# Editing a minibinder against a Pseudomonadota acyl-CoA thioesterase

Target sequence: MAFSVNQKVLFRHCDPAGIVFYPRYYEMMNDCVEEFFDKTLGFPFNELHEVGGVPTAKIETKFCAPSRQGDLLEIVLRCLRLGNSSLSIRITARCGEELRFQSDSTLVFTDRSGRPQSWHAKVAQLLAKCVKEDC

Starting minibinder: GSYLEIEIEFENDYFPVTMRAEFPSDYRPLRLDEMSREEVREALRKFLRGLESFRLKSIRIRR

Folding the sequences together gives this model.
Amino acid sequence: MAFSVNQKVLFRHCDPAGIVFYPRYYEMMNDCVEEFFDKTLGFPFNELHEVGGVPTAKIETKFCAPSRQGDLLEIVLRCLRLGNSSLSIRITARCGEELRFQSDSTLVFTDRSGRPQSWHAKVAQLLAKCVKEDC
Amino acid sequence: GSYLEIEIEFENDYFPVTMRAEFPSDYRPLRLDEMSREEVREALRKFLRGLESFRLKSIRIRR
Repeated sequence: MAFSVNQKVLFRHCDPAGIVFYPRYYEMMNDCVEEFFDKTLGFPFNELHEVGGVPTAKIETKFCAPSRQGDLLEIVLRCLRLGNSSLSIRITARCGEELRFQSDSTLVFTDRSGRPQSWHAKVAQLLAKCVKEDC
Repeated sequence: GSYLEIEIEFENDYFPVTMRAEFPSDYRPLRLDEMSREEVREALRKFLRGLESFRLKSIRIRR
């Protein structure tokens, strides 16, 4: 089963028309990624940032329908492909059955200078399992 | 077409970073058309973790 979190759309997420302002979706995606690393990989960002970072090298998002204050979003993260220093993921957000966005991205594990580095062995093993289960 | 599209590219010494987003033509984030290129860049740098050392290369907005 793919990793998921719930996010209620709050007042602070919305523009004056009551519709989610799109950068807030990217903040939700970042929170989802951070939680995935913590809960599934045992590699919380406070530890990860001691040895580097996990910047996004590519992100392509299709925003399908607006979200409004009070909506409950189910945000699902699926691992699509694992590289030596990278991870490709898909994050979707649904309110009920309606797709609100789909975002495909590639994360790169870097050292503190920004240079790509190999995933730690335990993390790579867990990620490989995620890719197998999510594909 | 029937979509609003944003494409932004950053780079550092090791690899490029590309962001692309598509919105339906009837989906209008209130602030998109009101933001300068610098404001878009800064907002997205804060939301795309780890881009502090990356240099903005291009911003493209198409309808």

All structures and effects on binding described here were computed from a model's assessment of the interface, and none was measured.

## p.Phe23Ile/p.Leu32Ile

In the starting design, which served as the first reference, binder Phe23 lay against target Tyr22 and Phe63, and loop residue Leu32 met the same tyrosine. With isoleucine at both positions, predicted affinity was about the same, and the reference stayed.

Ile23 kept both aromatic partners, while Ile32 lost steady contact. A branched aliphatic side chain could apparently stand in for the ring at position 23.

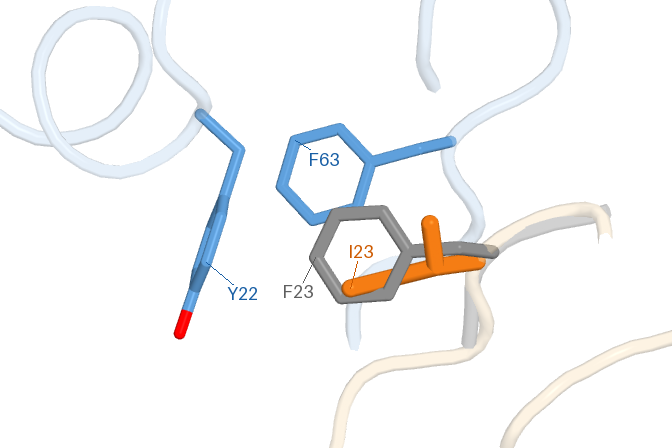
Binder edit p.Phe23Ile beside target Tyr22 and Phe63, with the old side chain gray, the new one orange and target residues blue. Only one of the repeated predictions is pictured each time, with dashes for its possible hydrogen bonds; the text follows the consensus of the predictions, so the two can differ.

## p.Tyr14Phe/p.Phe15Tyr/p.Tyr27Phe

Three binder loop aromatics gained or lost a hydroxyl. Tyr14 had rested on target Gly114, Arg115 and Pro116, Phe15 on Ala57, Val108, Thr110 and Pro116, and Tyr27 on Phe63 and Pro66. Predicted affinity hardly moved, so the edits were dropped.

Phe14 kept its partners, Tyr15 lost Thr110, and Phe27 exchanged Phe63 for Ala65. Here the rings seemed to matter more than their hydroxyls.

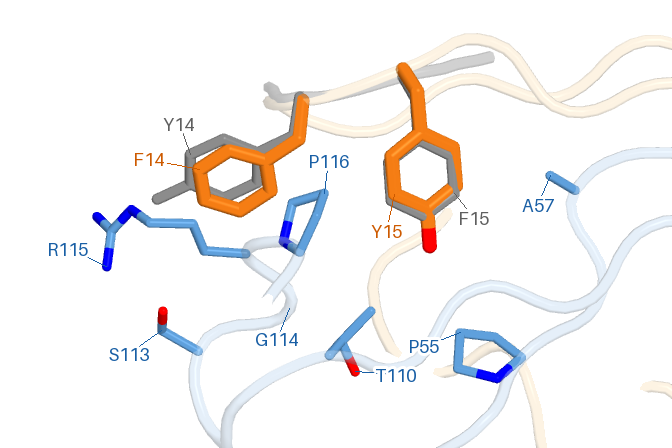
Edits p.Phe15Tyr/p.Tyr14Phe near target Ala57, Thr110, Arg115 and Pro116.

## p.Phe15Tyr/p.Pro16Arg

Binder Phe15 occupied the patch around target Val108, while Pro16, in the second strand, only grazed target Ala57. Tyrosine and arginine here gave far lower predicted affinity and were discarded.

The binder could not be placed reliably. Since Tyr15 had just been tolerated, suspicion fell on losing the proline, whose ring restrains the backbone.

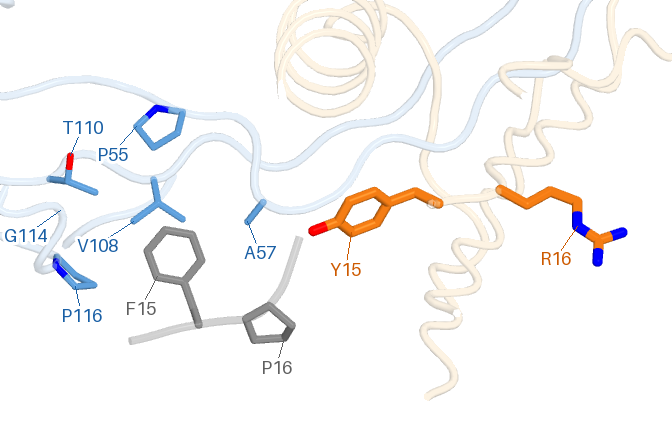
Edits p.Phe15Tyr/p.Pro16Arg overlaid on the reference pose, near target Ala57, Val108 and Pro116.

## p.Asn12Glu/p.Met19Val/p.Tyr27Asn

Binder Asn12 brushed target Gly114, strand residue Met19 lay against Tyr26 and Ile59, and Tyr27 covered Phe63 and Pro66. Predicted affinity fell steeply, and the reference stood.

No dependable complex emerged. Shortening the methionine and replacing a ring with a small amide may have removed hydrophobic packing, though the new charge at position 12 could also have contributed.

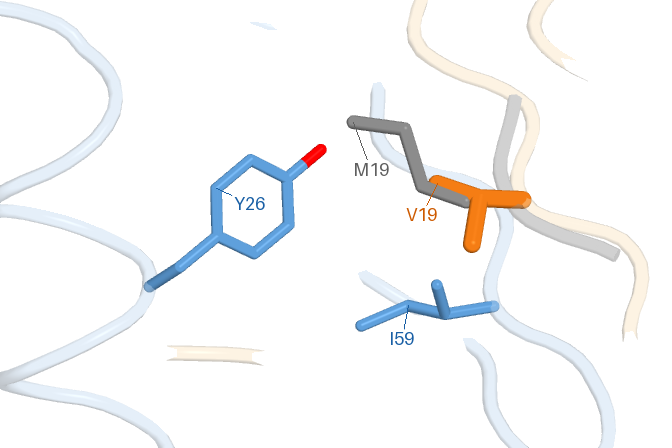
Edit p.Met19Val with target Tyr26 and Ile59.

## p.Phe15Arg/p.Arg31Lys/p.Met35Leu

In the binder's loops, Phe15 sat on the target's Val108 patch, Arg31 had no stable partner, and Met35 just reached target Phe21. The variant roughly matched the reference in predicted affinity and was not kept.

Arg15 only skimmed the patch, and binder Arg20 lost its salt bridge to target Glu60. However, Leu35 settled on Phe21, and binder Ile6 and Leu44 reached target Tyr22 and Tyr26, respectively. Gains may have offset losses.

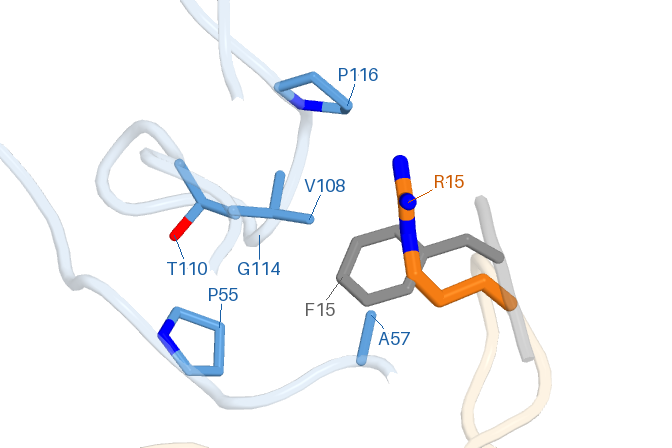
Edit p.Phe15Arg among target Ala57, Val108, Thr110 and Pro116.

## p.Pro16Tyr/p.Pro24Leu/p.Arg49Ile

Binder Pro16 lightly touched target Ala57, Pro24 met Phe63 and Cys64, and loop residue Arg49 grazed Asn30 and Phe45. Replacing all three made predicted affinity much lower, and the variant was set aside.

There was no trustworthy pose to inspect. Removing prolines from both ends of the binder's second strand may have loosened its pairing with the target.

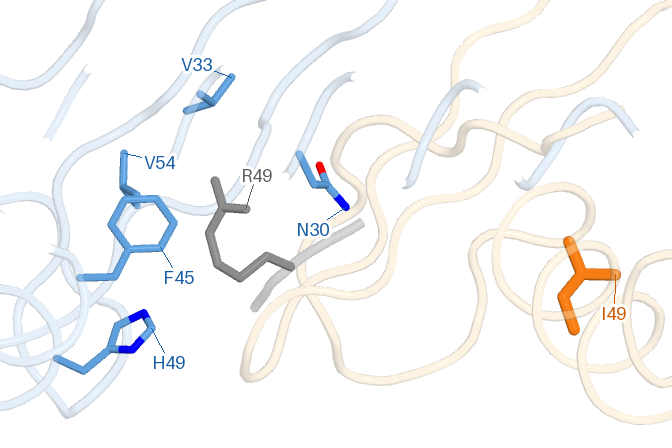
Edit p.Arg49Ile superimposed on the reference pose, near target Asn30, Val33, Phe45 and Val54.

## p.Ala21Met/p.Glu22Tyr/p.Arg49Ile

On the binder's second strand, Ala21 touched target Phe63, and Glu22 made backbone hydrogen bonds with Thr61 and Phe63. Binder Arg49 had only its glancing contacts. Predicted affinity was higher, and this variant became the reference.

Met21 reached target Tyr22 and Tyr26 as well as Phe63. Binder Tyr22 preserved the backbone pairing, lay along target Glu60 and Lys62, and hydrogen-bonded to Glu60, which lost its salt bridge to binder Arg20. Ile49 merely brushed target Val54. Fuller packing on both faces of the strand plausibly helped, although no edit was isolated.

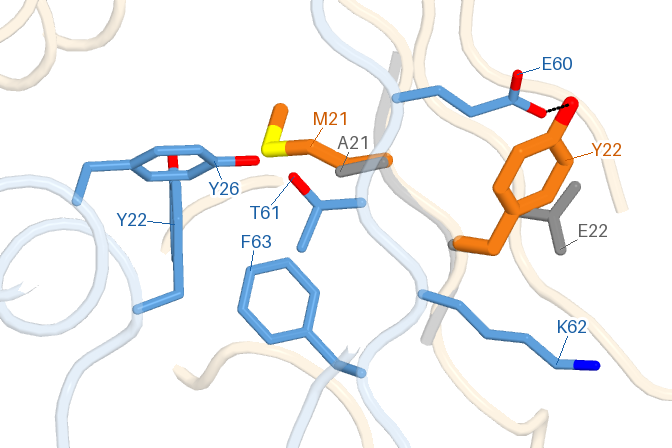
Edits p.Glu22Tyr/p.Ala21Met with target Tyr22, Tyr26, Glu60, Lys62 and Phe63.

## p.Ser25Arg/p.Leu51Glu

Neither Ser25 nor Leu51, both in binder loops, consistently touched the target. Giving them charges left predicted affinity essentially unchanged, and the reference remained.

The new side chains found no partners either, which probably explained the indifference, although binder Pro24 slipped off target Cys64.

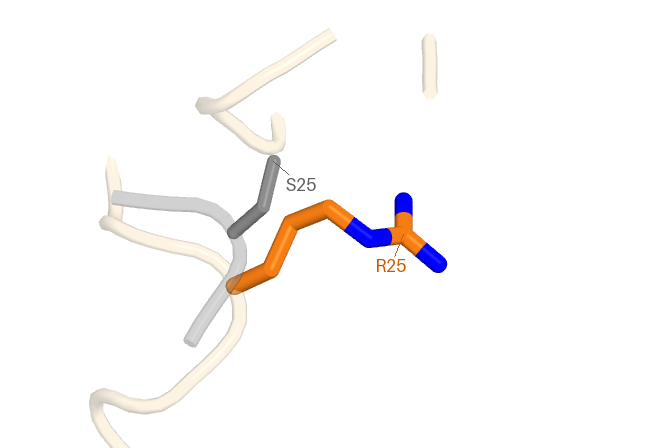
Edit p.Ser25Arg, with no target residue near enough to draw.

## p.Val17Leu/p.Arg31Lys

Binder strand residue Val17 rested on target Thr56 and Ala57, whereas Arg31 had no lasting contact. These conservative edits made little difference to predicted affinity and were not retained.

Leu17 kept Thr56 but lost Ala57, and Lys31 stayed unengaged. The extra carbon at position 17 apparently offered nothing useful.

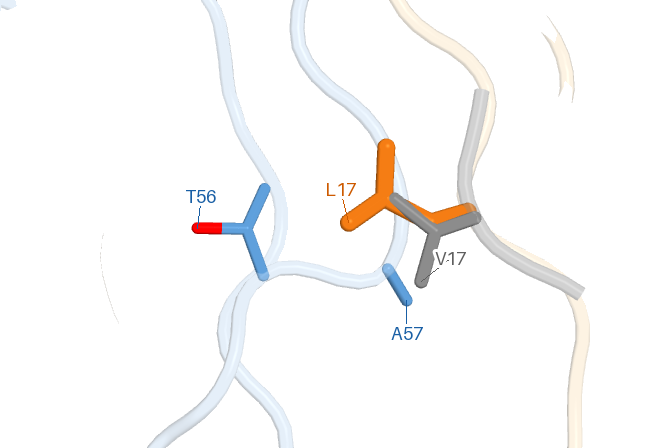
Edit p.Val17Leu beside target Thr56 and Ala57.

## p.Tyr14Phe/p.Pro16Leu

Binder Tyr14 lay along the target's Gly114 to Pro116 loop, and Pro16 was at the edge of target Ala57. Far lower predicted affinity ruled this pair out.

The model found no convincing placement. Phe14 had been tolerated earlier, so the proline was again the likelier cause, presumably through backbone shape given its slight contact.

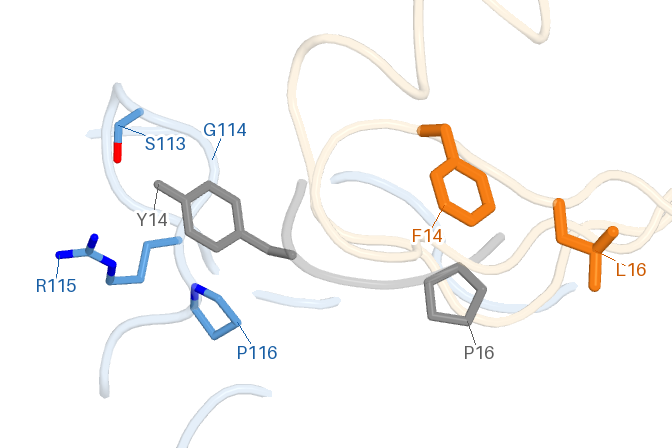
Edits p.Tyr14Phe/p.Pro16Leu overlaid on the reference pose, by target Ser113 to Pro116.

## p.Tyr14Thr/p.Pro16Ala/p.Pro29Ile

Binder Tyr14 and Pro16 had those same contacts, and loop residue Pro29 leaned on target Tyr22. Predicted affinity dropped sharply, leaving the reference in place.

The pose was too uncertain to read. Even a small replacement for Pro16 had accompanied a loss, arguing against simple crowding, though removing the Tyr14 ring or Pro29 could also have hurt.

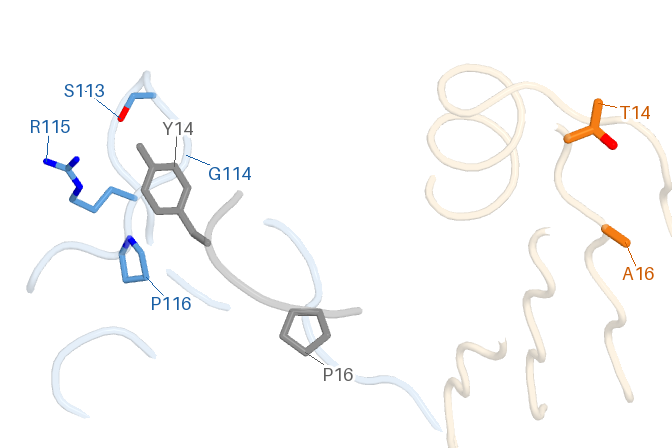
Edits p.Tyr14Thr/p.Pro16Ala placed on the reference pose, by target Ser113 to Pro116.

## p.Leu32Ile/p.Leu44Ser

Binder Leu32 sat against target Tyr22, which helix residue Leu44 scarcely reached. The variant had higher predicted affinity and took over as the reference.

Ile32 stayed on that tyrosine, and Ser44 hydrogen-bonded to it. The backbone of binder Leu30 bonded to target Asp15, while binder Met35 and Leu48 gained packing on Phe21 and Tyr26, respectively. A small polar residue may have let this region settle closer, but Ser44 was not tested alone.

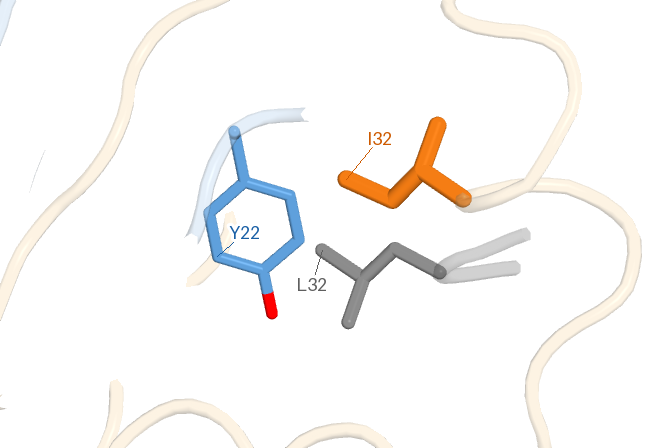
Edit p.Leu32Ile against target Tyr22.

## p.Arg31Pro/p.Val40Ile/p.Phe47Tyr

Binder Arg31 now lay on target Phe21. In the binder's helix, Val40 grazed target Tyr22, and Phe47 met Pro23 and Glu27 while its backbone bonded to Asn30. Predicted affinity was far higher, and all three edits entered the reference.

Tyr47 kept those contacts and added a hydrogen bond to target Arg24. Pro31 rested on target Tyr22, which Ile40 still only grazed. Binder Pro29, Glu34 and Met35 gained target Ile19, Phe21 and Tyr22, respectively, while the Leu30 bond and Ile32 packing disappeared. The added hydroxyl and a stiffer loop could both have contributed.

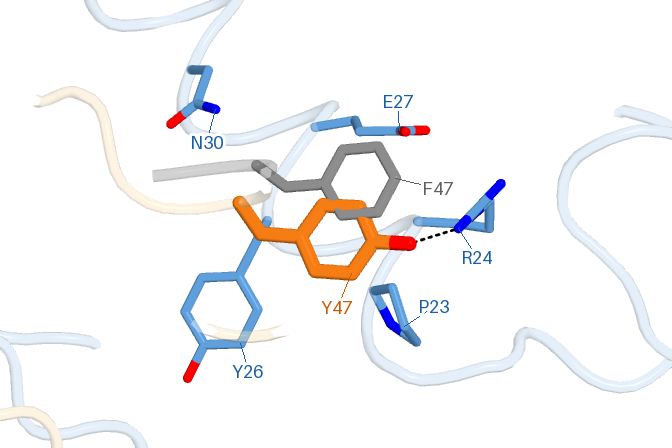
Edit p.Phe47Tyr with target Pro23, Arg24, Glu27 and Asn30.

## p.Ser53Gly/p.Arg55Lys

Binder Ser53, in a loop, and Arg55, in the third strand, had no regular target partners. With glycine and lysine there, predicted affinity was lower, so neither was kept.

Neither new residue engaged the target. Elsewhere, binder Glu34 left target Phe21 and binder Arg20 approached the like-charged target Lys58, though some packing was gained around target Pro55 and Thr56. The contacts gave no clear explanation.

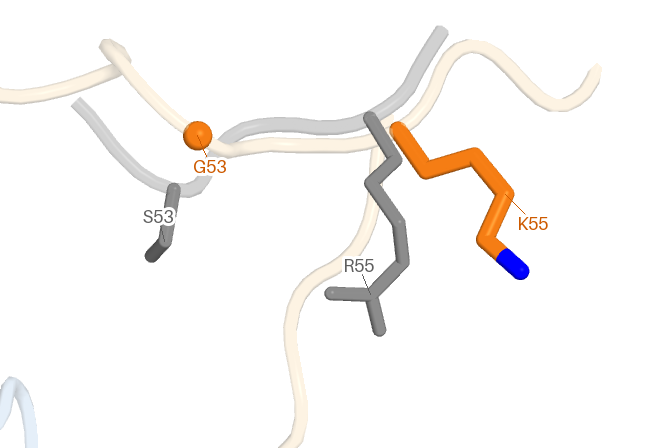
Edits p.Ser53Gly/p.Arg55Lys, with no target residue within drawing range.

## p.Met19Lys/p.Met35Ser/p.Ile40Val

Binder Met19 contacted target Tyr26 and Ile59, Met35 covered target Phe21 and Tyr22, and Ile40 skimmed the latter. This combination was rejected for much lower predicted affinity.

Lys19 kept the same neighbours, probably at the cost of putting a charge in hydrophobic surroundings. Ser35 and Val40 made no steady contact, so lost aromatic packing was another plausible cause.

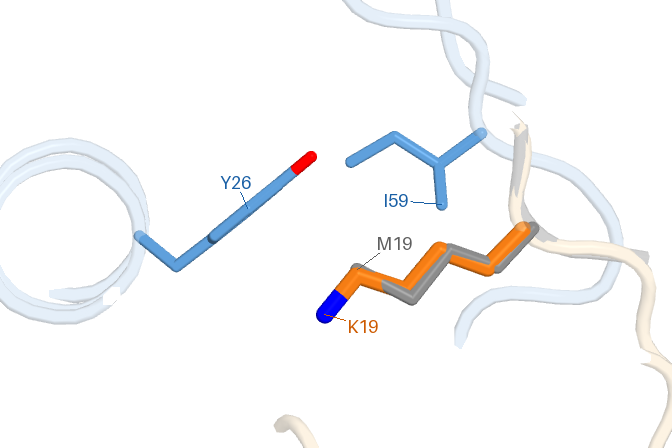
Edit p.Met19Lys beside target Tyr26 and Ile59.

## p.Tyr14Arg/p.Phe15Tyr/p.Pro16Val

Binder Tyr14 and Phe15 both lay against target Pro116 and its surroundings, with Pro16 marginally touching Ala57. Predicted affinity came out far lower, and the reference held.

No reliable pose was obtained, as with every earlier replacement of Pro16. That pattern suggested a structural role, although the proline was never changed alone.

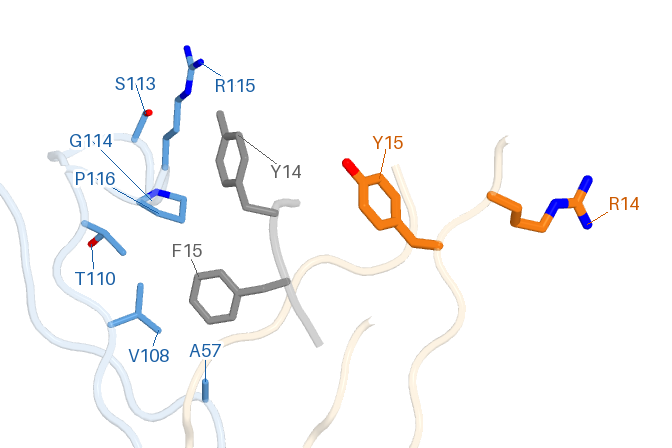
Edits p.Phe15Tyr/p.Tyr14Arg overlaid on the reference pose, near target Val108, Arg115 and Pro116.

## p.Tyr14Phe/p.Tyr27Met/p.Leu48Met

Binder Tyr14 lined target Gly114 to Pro116, Tyr27 covered Phe63, Ala65 and Pro66, and loop residue Leu48 touched Ile59. The edits lowered predicted affinity greatly and were abandoned.

All three replacements kept their partners, and Met48 even added target Tyr26 and Thr56. Local contacts therefore did not explain the loss, although binder Pro31 and Glu34 did leave target Tyr22 and Phe21.

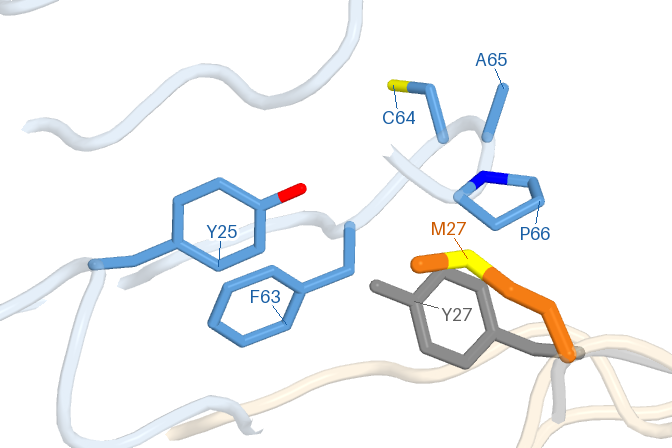
Edit p.Tyr27Met with target Phe63, Ala65 and Pro66.

## p.Phe15Tyr/p.Arg20Glu/p.Pro31Ile

Binder Phe15 occupied the target's Val108 patch, Arg20 paired with the backbone of Ile59 and Thr61 while lying against Glu60, and Pro31 met target Tyr22. Predicted affinity was much lower, and the reference was retained.

Glu20 preserved the backbone bonds but put a negative charge beside Glu60, making repulsion a likely contributor. Tyr15 lost target Thr110 and Ile31 shifted to target Asp15 and Phe21, so the blame could not be assigned to one edit.

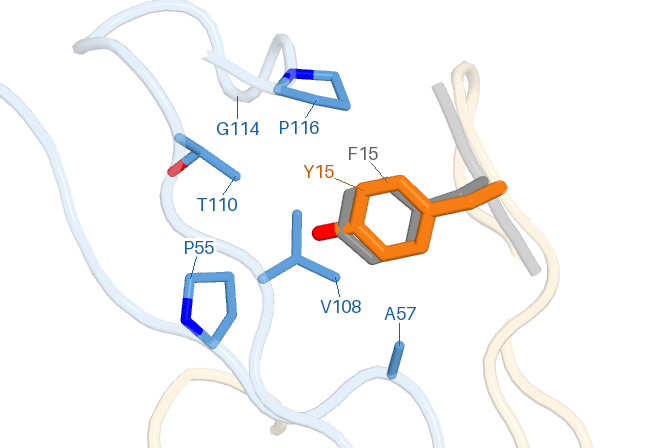
Edit p.Phe15Tyr among target Ala57, Val108, Thr110 and Pro116.

## The final design and what the target favored

The best design carried p.Ala21Met/p.Glu22Tyr/p.Arg31Pro/p.Leu32Ile/p.Val40Ile/p.Leu44Ser/p.Phe47Tyr/p.Arg49Ile, and its predicted affinity was far higher than at the start.

Final sequence: GSYLEIEIEFENDYFPVTMRMYFPSDYRPLPIDEMSREEIREASRKYLIGLESFRLKSIRIRR

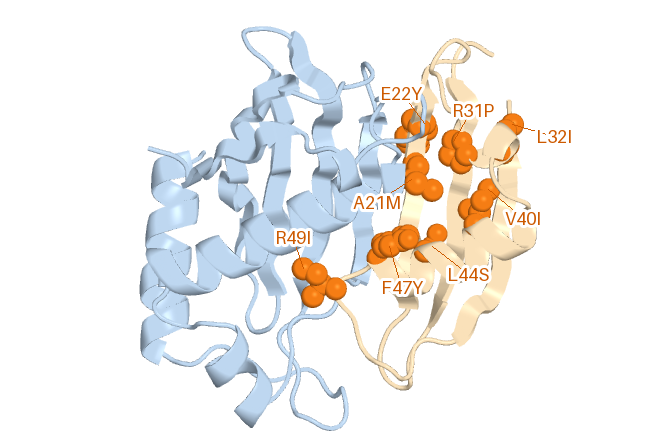
The final complex, with the target pale blue, the binder pale orange and side chains changed from the start as orange spheres.

The predictions favored a binder strand whose positions 18, 20 and 22 paired with the target backbone from Ala57 to Phe63. On one face, hydrophobic Met19, Met21 and Phe23 covered target Tyr22, Tyr26, Ile59 and Phe63, with isoleucine tolerated at 23. On the other, binder Arg20 and Tyr22 suited target Glu60.

Around that strand, the favored design had aromatics at 14 and 15 by target Pro116, and at 27 by target Pro66. Binder Pro31 and Met35 offered nonpolar surface to target Phe21 and Tyr22, while Tyr47 combined ring packing with a hydrogen bond to target Arg24. Binder Ile49 ended up against target Asn30, Val33 and Val54, its backbone paired with Thr56.

Although edits always came in groups, the predictions argued most consistently against replacing binder Pro16. They also cautioned against a shorter or charged residue at 19, an acid at 20, and small polar residues at 27 or 35.